Interviewer: The target is the Roadblock/LC7 domain-containing protein from a Thermoplasmatales archaeon.

Target sequence: MKSMTKNYKEILRELEMEKGVEGVFIVSRDGLPVYTNIENFHVEVFSAMVATILSSAEIAIDEIKGGVPKFVVIEGKNRKIVVGGAGPDYLIAVVTSPDVEFLDLMQKIGKELGKND

Starting minibinder: SEEDKEREKERIRQALLTLIAIKKAALKAVQARKAKRQGEDAEQDARTIFILKRDVRALKNALAALLAE

This is the structural model for those sequences.
């Protein structure tokens, strides 16, 4: 493997290939969609919601001097959403079936996506 | 059905408006709190104000996108 700094295709492929991962999103901290492999719903609304959920978590943990959030996990009946930061400008959101564990991979990918060239 | 699609769109619209109102109320409260605080507490409030303003903009943009559908 020659370089991982700007290989978004390879990095996202690893997430997309994880068992039970149904969709991957990159969203700006302003709530604008950047990338997804899922179609056919209100992507703009989804993007704004995960960005403001992460922002709300940032405020909440900061209020108790807890640093910055690692992940926000949203567990629904049929699906799970995991949201994590990807540098100062972006976040990653992943939609999975229930009981999928990939937080270490997601944290690694968030760090790499947050780096410049 | 078309009626179900319009009902869901209206439900999402109302949720977005509610969230905007919540964020604006929080913004007003933190701005008032910051005016009475100094040092690290005021800097914390400044970070929170920045984030809340960004959230309101993100929610307004999502509302505009929904209404354009």
């Amino acid at each position: 493997m020659k370089s991982m700094t700007k290989n978004y295709k390879e990095i996202l492929r690893e997430l997309e290939m994880e068992k039970g991962v149904e969709g991957v999103f990159i969203v700006s901290r302003d709530g604008l969609p950047v990338y997804t492999n899922i179609e056919n719903f209100h992507v703009e609304v989804f993007s704004a919601m995960v960005a403001t959920i992460l922002s709300s978590a940032e405020i909440a943990i900061d209020e108790i001097k807890g640093g910055v959030p690692k992940f926000v996990v949203i567990e629904g009946k049929n699906r799970k959403i995991v949201v994590g930061g990807a540098g100062p400008d972006y976040l990653i959101a992943v939609v999975t079936s229930p009981d999928v564990e990939f937080l270490d991979l997601m944290q690694k990918i968030g760090k790499e996506l947050g780096k410049n060239d | 059905s078309e009626e179900d699609k319009e009902r869901e769109k209206e439900r999402i619209r109302q949720a977005l408006l509610t969230l905007i109102a919540i964020k604006k109320a929080a913004l007003k409260a933190v701005q008032a709190r910051k005016a009475k605080r100094q040092g690290e507490d005021a800097e914390q409030d400044a970070r929170t104000i920045f984030i809340l303003k960004r959230d309101v903009r993100a929610l307004k943009n999502a509302l505009a996108a929904l209404l354009a559908e």

Designer: All structures and binding changes here are computed predictions, unconfirmed by measurement.

Interviewer: The first mutant changes the binder's L to M at position 52, A to Q at 62 and L to Y at 66. The old residues pack on the target's I59, rest on its V45 and graze its H42, respectively. Is binding expected to rise or fall relative to the starting design, our reference?

Designer: Fall, most likely. No reliable bound structure emerges. The larger residues at 62 and 66 may crowd the interface.

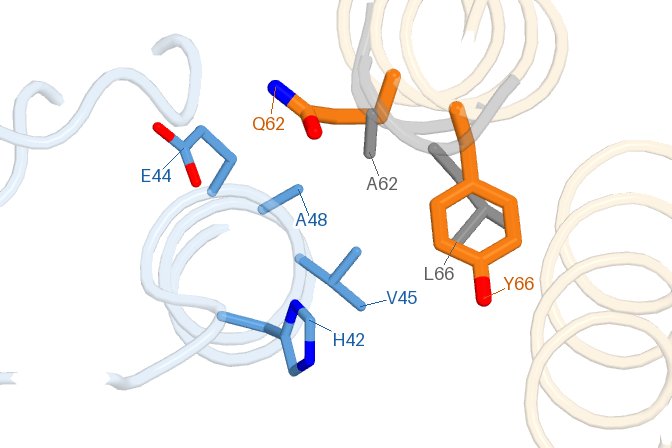
A to Q at 62 and L to Y at 66 near target H42, E44, V45 and A48, with old side chains gray, new ones orange and target residues blue. Dashes in these pictures mark polar contacts in a single prediction; the description keeps to bonds found in a majority of the models.

Interviewer: Take I to T at position 12 and A to D at 62. Both old residues pack on the target's V45. Would that tighten or loosen the modelled grip?

Designer: Loosen it, by prediction, leaving the binder's placement uncertain. Both bring polar groups to a hydrophobic contact, which may be the cost.

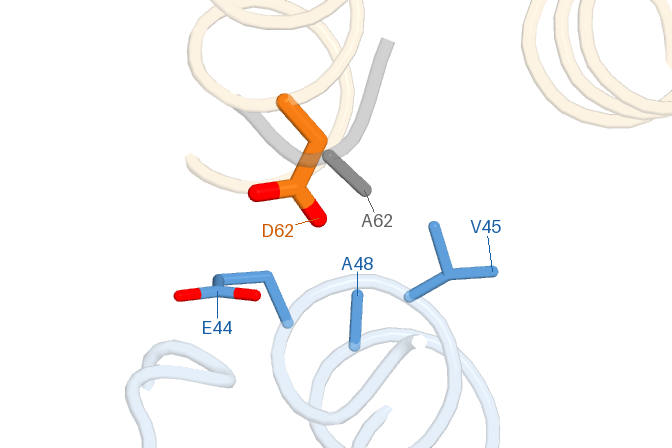
A to D at 62, with target E44, V45 and A48.

Interviewer: Give a verdict on R to M at position 47, D to E at 55 and E to Y at 69. R47 forms a salt bridge with target D62, D55 packs on target T52 and hydrogen-bonds to S55, and E69 hydrogen-bonds to target H42.

Designer: Predicted looser, without a dependable binding mode. Methionine cannot form the salt bridge, and glutamate may overreach the serine, but their effects can't be separated.

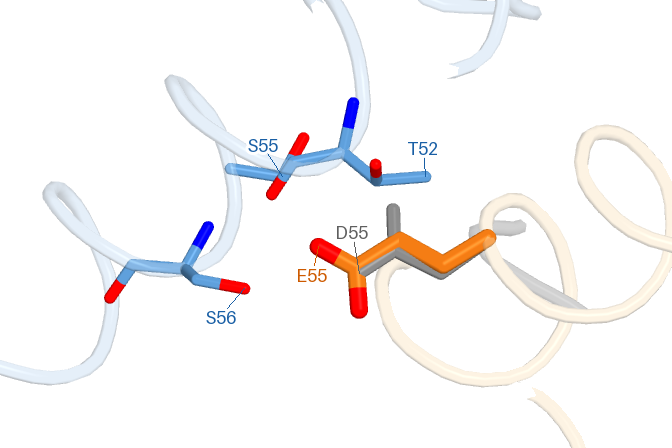
D to E at 55, with target T52, S55 and S56.

Interviewer: What about K to L at position 23, Q to A at 44 and R to K at 54? On the target, they currently hydrogen-bond to S56, pack on D62 while bonding to its backbone, and lie against R29 and D30, respectively.

Designer: They are predicted to lower binding, and the complex is poorly defined. Removing two hydrogen-bonding side chains while shortening a third may be too much.

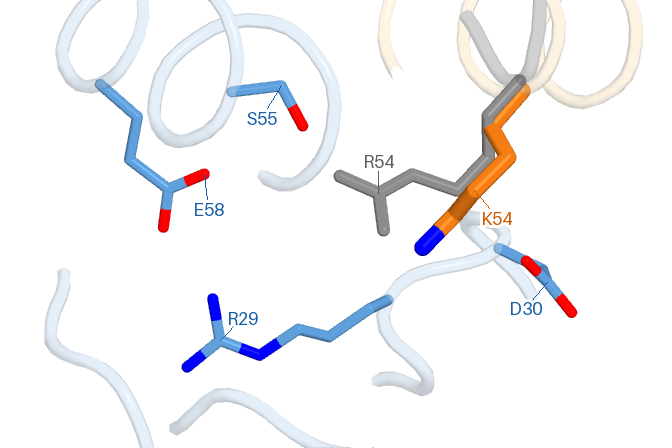
R to K at 54, with target R29, D30, S55 and E58.

Interviewer: Next, R to Y at position 54 and A to Y at 58. R54 lies on the target's R29–D30 loop, while A58 skims target D30, G31, A48 and T52. How does the computed grip respond?

Designer: It is predicted to loosen, with no convincing fit. Two aromatic rings may need more room than the loop and neighboring helix allow.

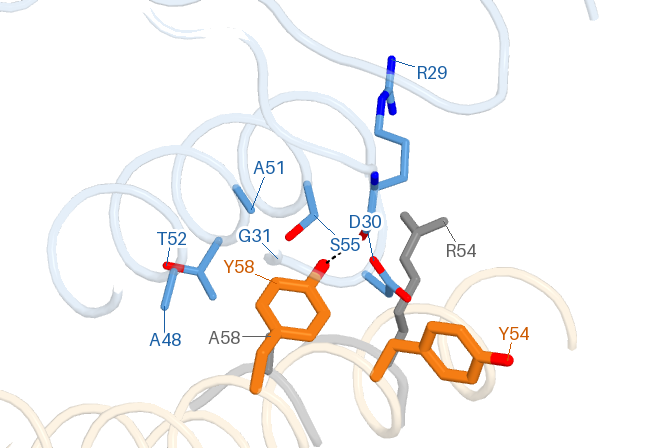
R to Y at 54 and A to Y at 58, with target R29, D30, G31, A48, A51, T52 and S55.

Interviewer: Your verdict on D to G at position 55 alone, the residue contacting target T52 and S55?

Designer: Looser in the prediction, and the docking becomes unreliable. This lone mutation shows that the position matters. Glycine has no side chain to pack or hydrogen-bond, and it may also destabilize the binder's second helix.

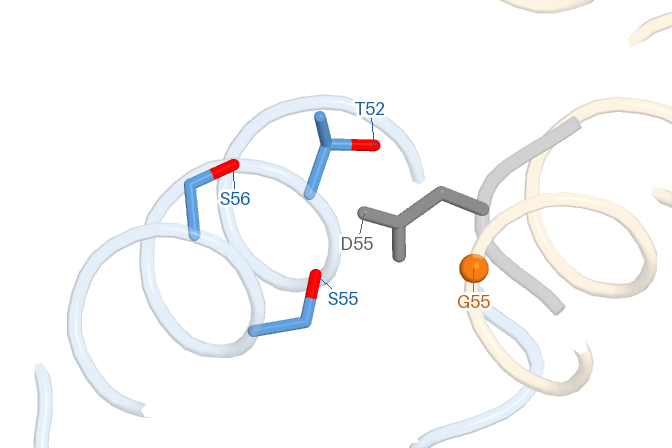
D to G at 55, with target T52, S55 and S56.

Interviewer: Would D to E at position 41 and E to M at 69 be predicted to raise or lower binding? D41 just brushes target K65, and E69 has that hydrogen bond to H42.

Designer: Neither, likely, so the reference stays. E41 makes no lasting contact, and M69 packs against the histidine. At the binder's tip, packing seems able to replace the hydrogen bond.

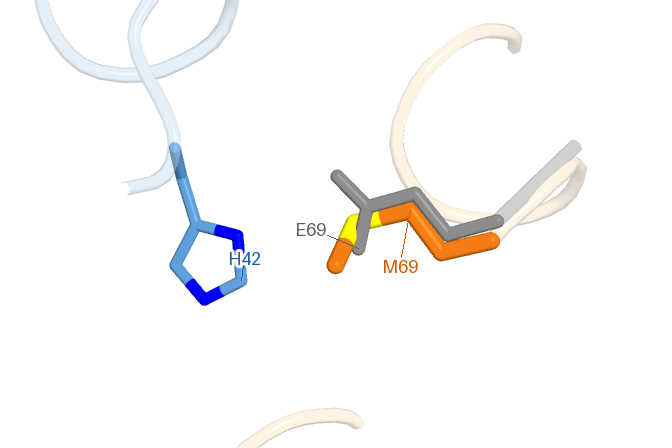
E to M at 69, with target H42.

Interviewer: Consider D to K at position 55 and L to H at 59. Both old residues pack on target T52, and D55 also bonds to S55. Is the predicted grip tighter or looser?

Designer: Looser, as modelled, with no trustworthy arrangement. Glutamate, glycine and lysine at 55 all appear in mutants predicted to bind worse, suggesting a need for a short hydrogen-bond acceptor. The polar histidine may contribute too.

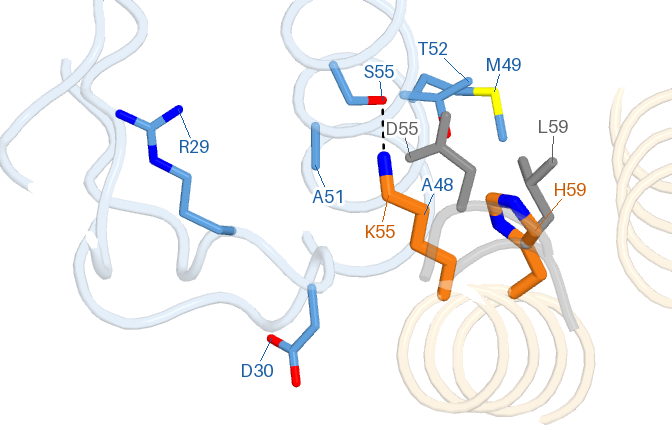
D to K at 55 and L to H at 59, with target R29, D30, A48, M49, A51, T52 and S55.

Interviewer: And the verdict on I to V at position 12, R to A at 54 and A to L at 65? They touch the target's V45, its R29–D30 loop and its E44, respectively.

Designer: Predicted looser, and where the binder sits is unclear. Two contacting side chains shrink, while a bulkier hydrophobic one lands beside a glutamate. Any could be responsible.

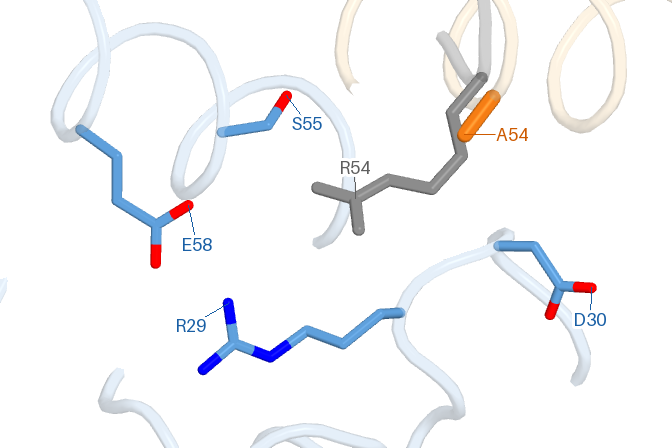
R to A at 54, with target R29, D30, S55 and E58.

Interviewer: Now R to E at position 11, I to K at 51 and L to V at 59. R11 has no regular target contact, I51 packs on target S55 and I59, and L59 on target T52. Does predicted binding rise or fall?

Designer: It most likely rises, and this mutant becomes the reference. K51 still packs on target I59 and adds packing and a salt bridge with E58. Lysine plausibly suits this spot because it offers a hydrocarbon stem and a charged tip. E11 makes no steady contact. The binder's V59 and L16 now pack on target M49, while its I12 loses target V45. No single mutation can claim the gain.

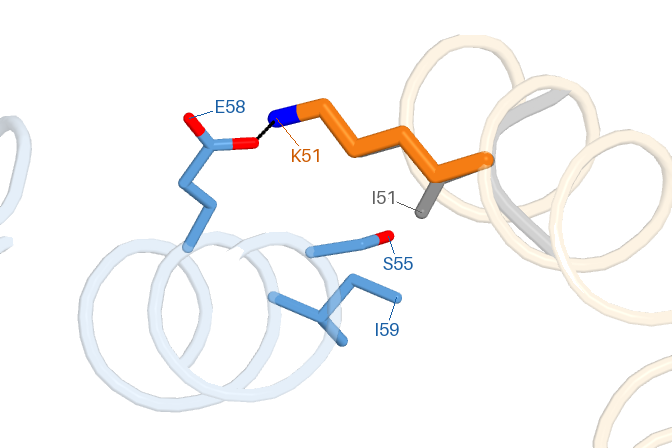
I to K at 51, with target S55, E58 and I59.

Interviewer: Would A to N at position 25 and Q to V at 44 tighten or loosen the modelled grip? A25 has no steady contact. Q44 packs on target D62 and hydrogen-bonds to its backbone and to target K65.

Designer: Neither, likely, and we keep the reference. N25 makes no lasting contact, and V44 retains only the packing on D62, so those hydrogen bonds look dispensable.

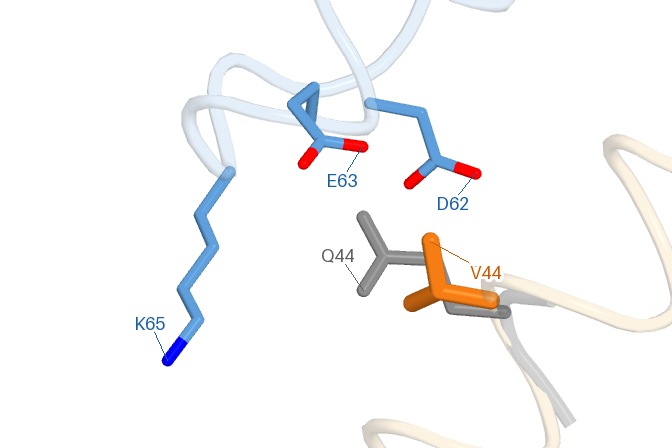
Q to V at 44, with target D62, E63 and K65.

Interviewer: Give a verdict on K to H at position 34, which has no steady contact, plus Q to V at 44, again replacing the residue bonded to target D62 and K65.

Designer: Predicted tighter, making this the new reference. V44 packs on both target residues, and the binder's E40 also packs on K65. H34 has no steady contact. Since the previous mutant also carries the valine, the difference seems to involve position 25 or 34, though the contacts don't show how.

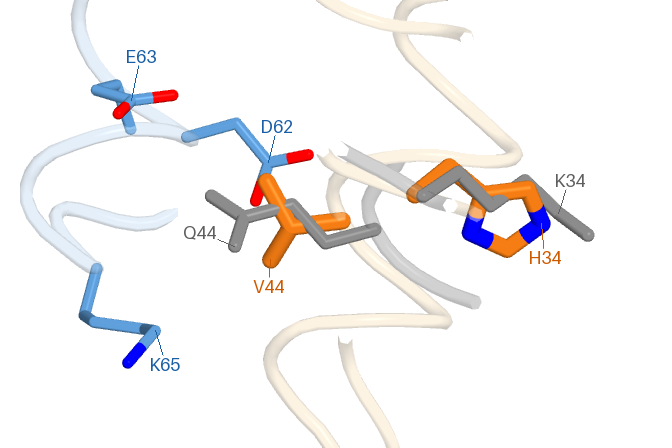
Q to V at 44 and K to H at 34, with target D62, E63 and K65.

Interviewer: Next come L to S at position 19 and E to L at 40, which pack on target M49 and K65, respectively. Is predicted binding higher or lower?

Designer: Lower, most likely. Neither replacement holds a contact, and packing by the binder's K23 on target T52 and V59 on target M49 doesn't compensate. Serine is probably too small and polar for the methionine, and leucine gives up a negative charge near the lysine.

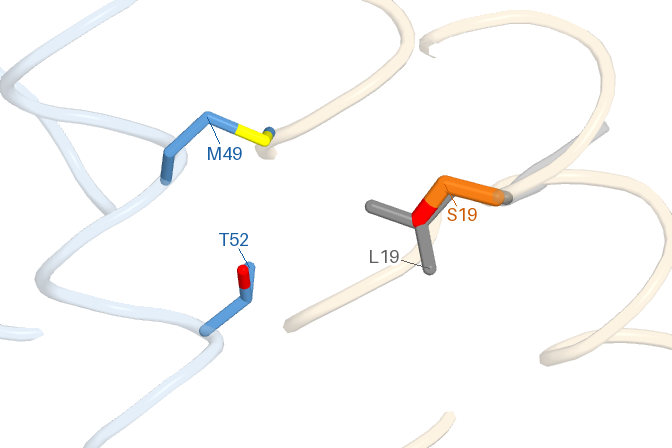
L to S at 19, with target M49 and T52.

Interviewer: What is I to E at position 22 expected to do to the grip? The isoleucine has no steady target contact.

Designer: It tightens it greatly in the prediction, so this becomes the reference. E22 has no steady contact either, but the binder's L16 gains packing on target V45, and its V59 on target M49. The glutamate might influence how the binder's helices settle, though direct contacts don't explain the gain.

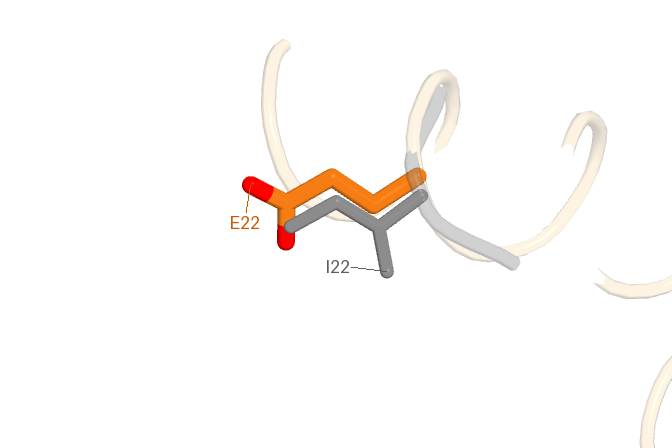
I to E at 22, with no target residue close enough to be drawn.

Interviewer: Your verdict on L to E at position 19, R to F at 37 and A to V at 62? L19 packs on target M49, R37 grazes target E63 from a binder loop, and A62 rests on target V45.

Designer: Far looser by prediction, with no credible complex. Like serine, glutamate is a poor chemical match for the methionine. Glutamine, aspartate and valine at 62 all accompany predicted losses, hinting at limited room, although none is tried alone.

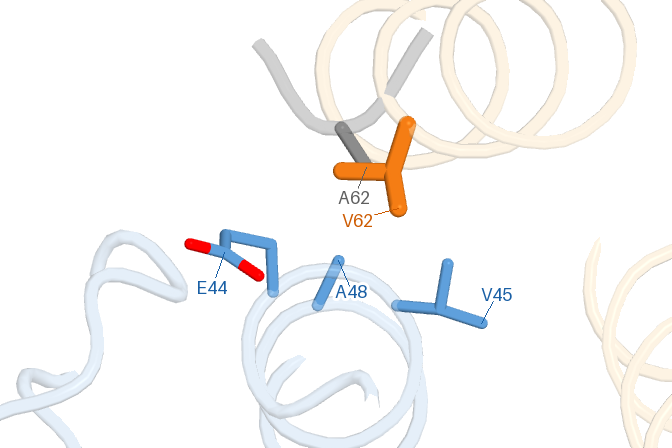
A to V at 62, with target E44, V45 and A48.

Interviewer: Take D to E at position 4, E back to I at 22 and V to R at 44. Only V44 has steady contacts, packing on target D62 and K65. Does computed binding go up or down?

Designer: Sharply down, most likely. E4 and I22 make no steady contacts. R44 keeps the packing and adds a salt bridge and backbone hydrogen bond with D62. But it brings positive charge near target K65, which loses its salt bridge with the binder's D41. Repulsion may contribute, and undoing the helpful mutation at 22 could explain much of the drop.

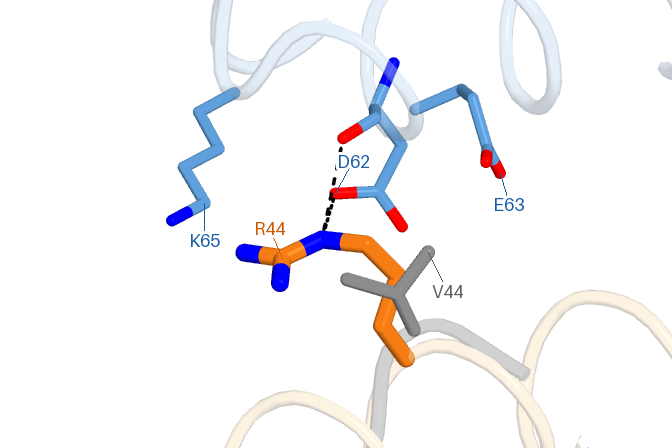
V to R at 44, with target D62, E63 and K65.

Interviewer: Would R to A at position 54 alone tighten or loosen the predicted grip? R54 packs on target R29 and D30 and hydrogen-bonds to the R29 backbone.

Designer: Loosen it greatly, as computed. Alanine hardly reaches the loop. The binder's R57 gains a salt bridge with target D30, and its N61 packs on target L32. However, the binder's K51 loses its salt bridge, and its L16 and V59 lose packing on target V45 and M49, respectively. The arginine seems to hold the wider interface in register.

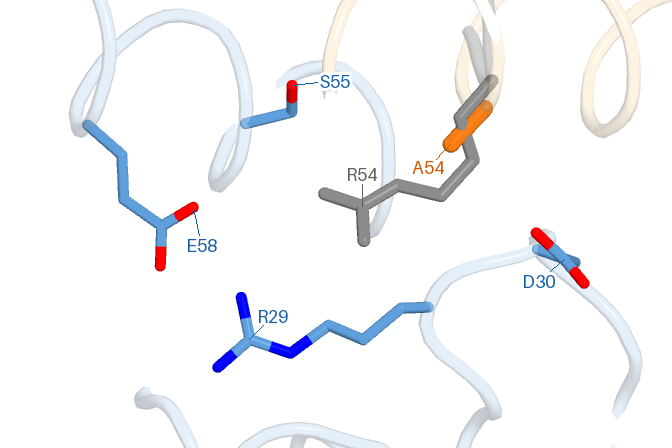
R to A at 54, with target R29, D30, S55 and E58.

Interviewer: Which design is best overall?

Designer: The reference carrying R to E at 11, I to E at 22, K to H at 34, Q to V at 44, I to K at 51 and L to V at 59. It is predicted to bind far better than the start, with a confidently modelled interface.

Final sequence: SEEDKEREKEEIRQALLTLIAEKKAALKAVQARHAKRQGEDAEVDARTIFKLKRDVRAVKNALAALLAE

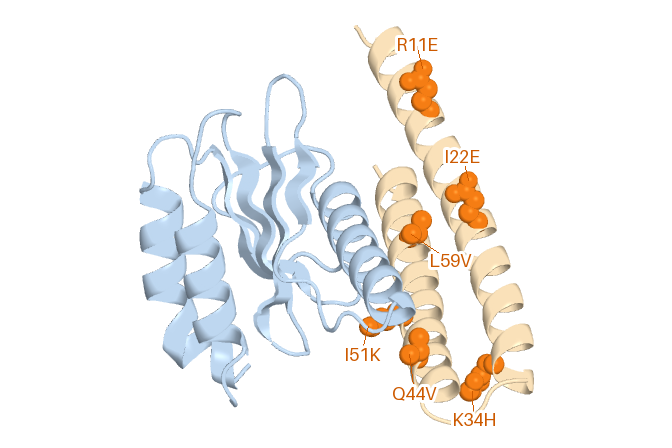
The final complex, with the target pale blue, the binder pale orange and side chains that differ from the start as orange spheres.

Interviewer: So what does this target want from a binder?

Designer: The predictions favor hydrophobic packing along its helix, with binder I12, L16, L19, V59 and a small A62 covering target V45 and M49, and binder T48 and L52 against target I59. Among polar contacts, the clearest cases are arginine at 54 for the target's R29–D30 loop and aspartate at 55 for its T52 and S55. The binder's K23 adds a hydrogen bond to target S56.

Charges pair up around these, with binder K51, R47 and R33 meeting target E58, D62 and E63, respectively, and binder D41 meeting target K65. Glutamate at 22 is strongly favored despite having no steady contact, while 44 accepts glutamine or valine, and 69 glutamate or methionine.

The predictions argue against replacing binder R54 or D55. More tentatively, since these mutations come in groups, they disfavor polar residues at 19, anything larger than alanine at 58 or 62, and positive charge beside the target's K65.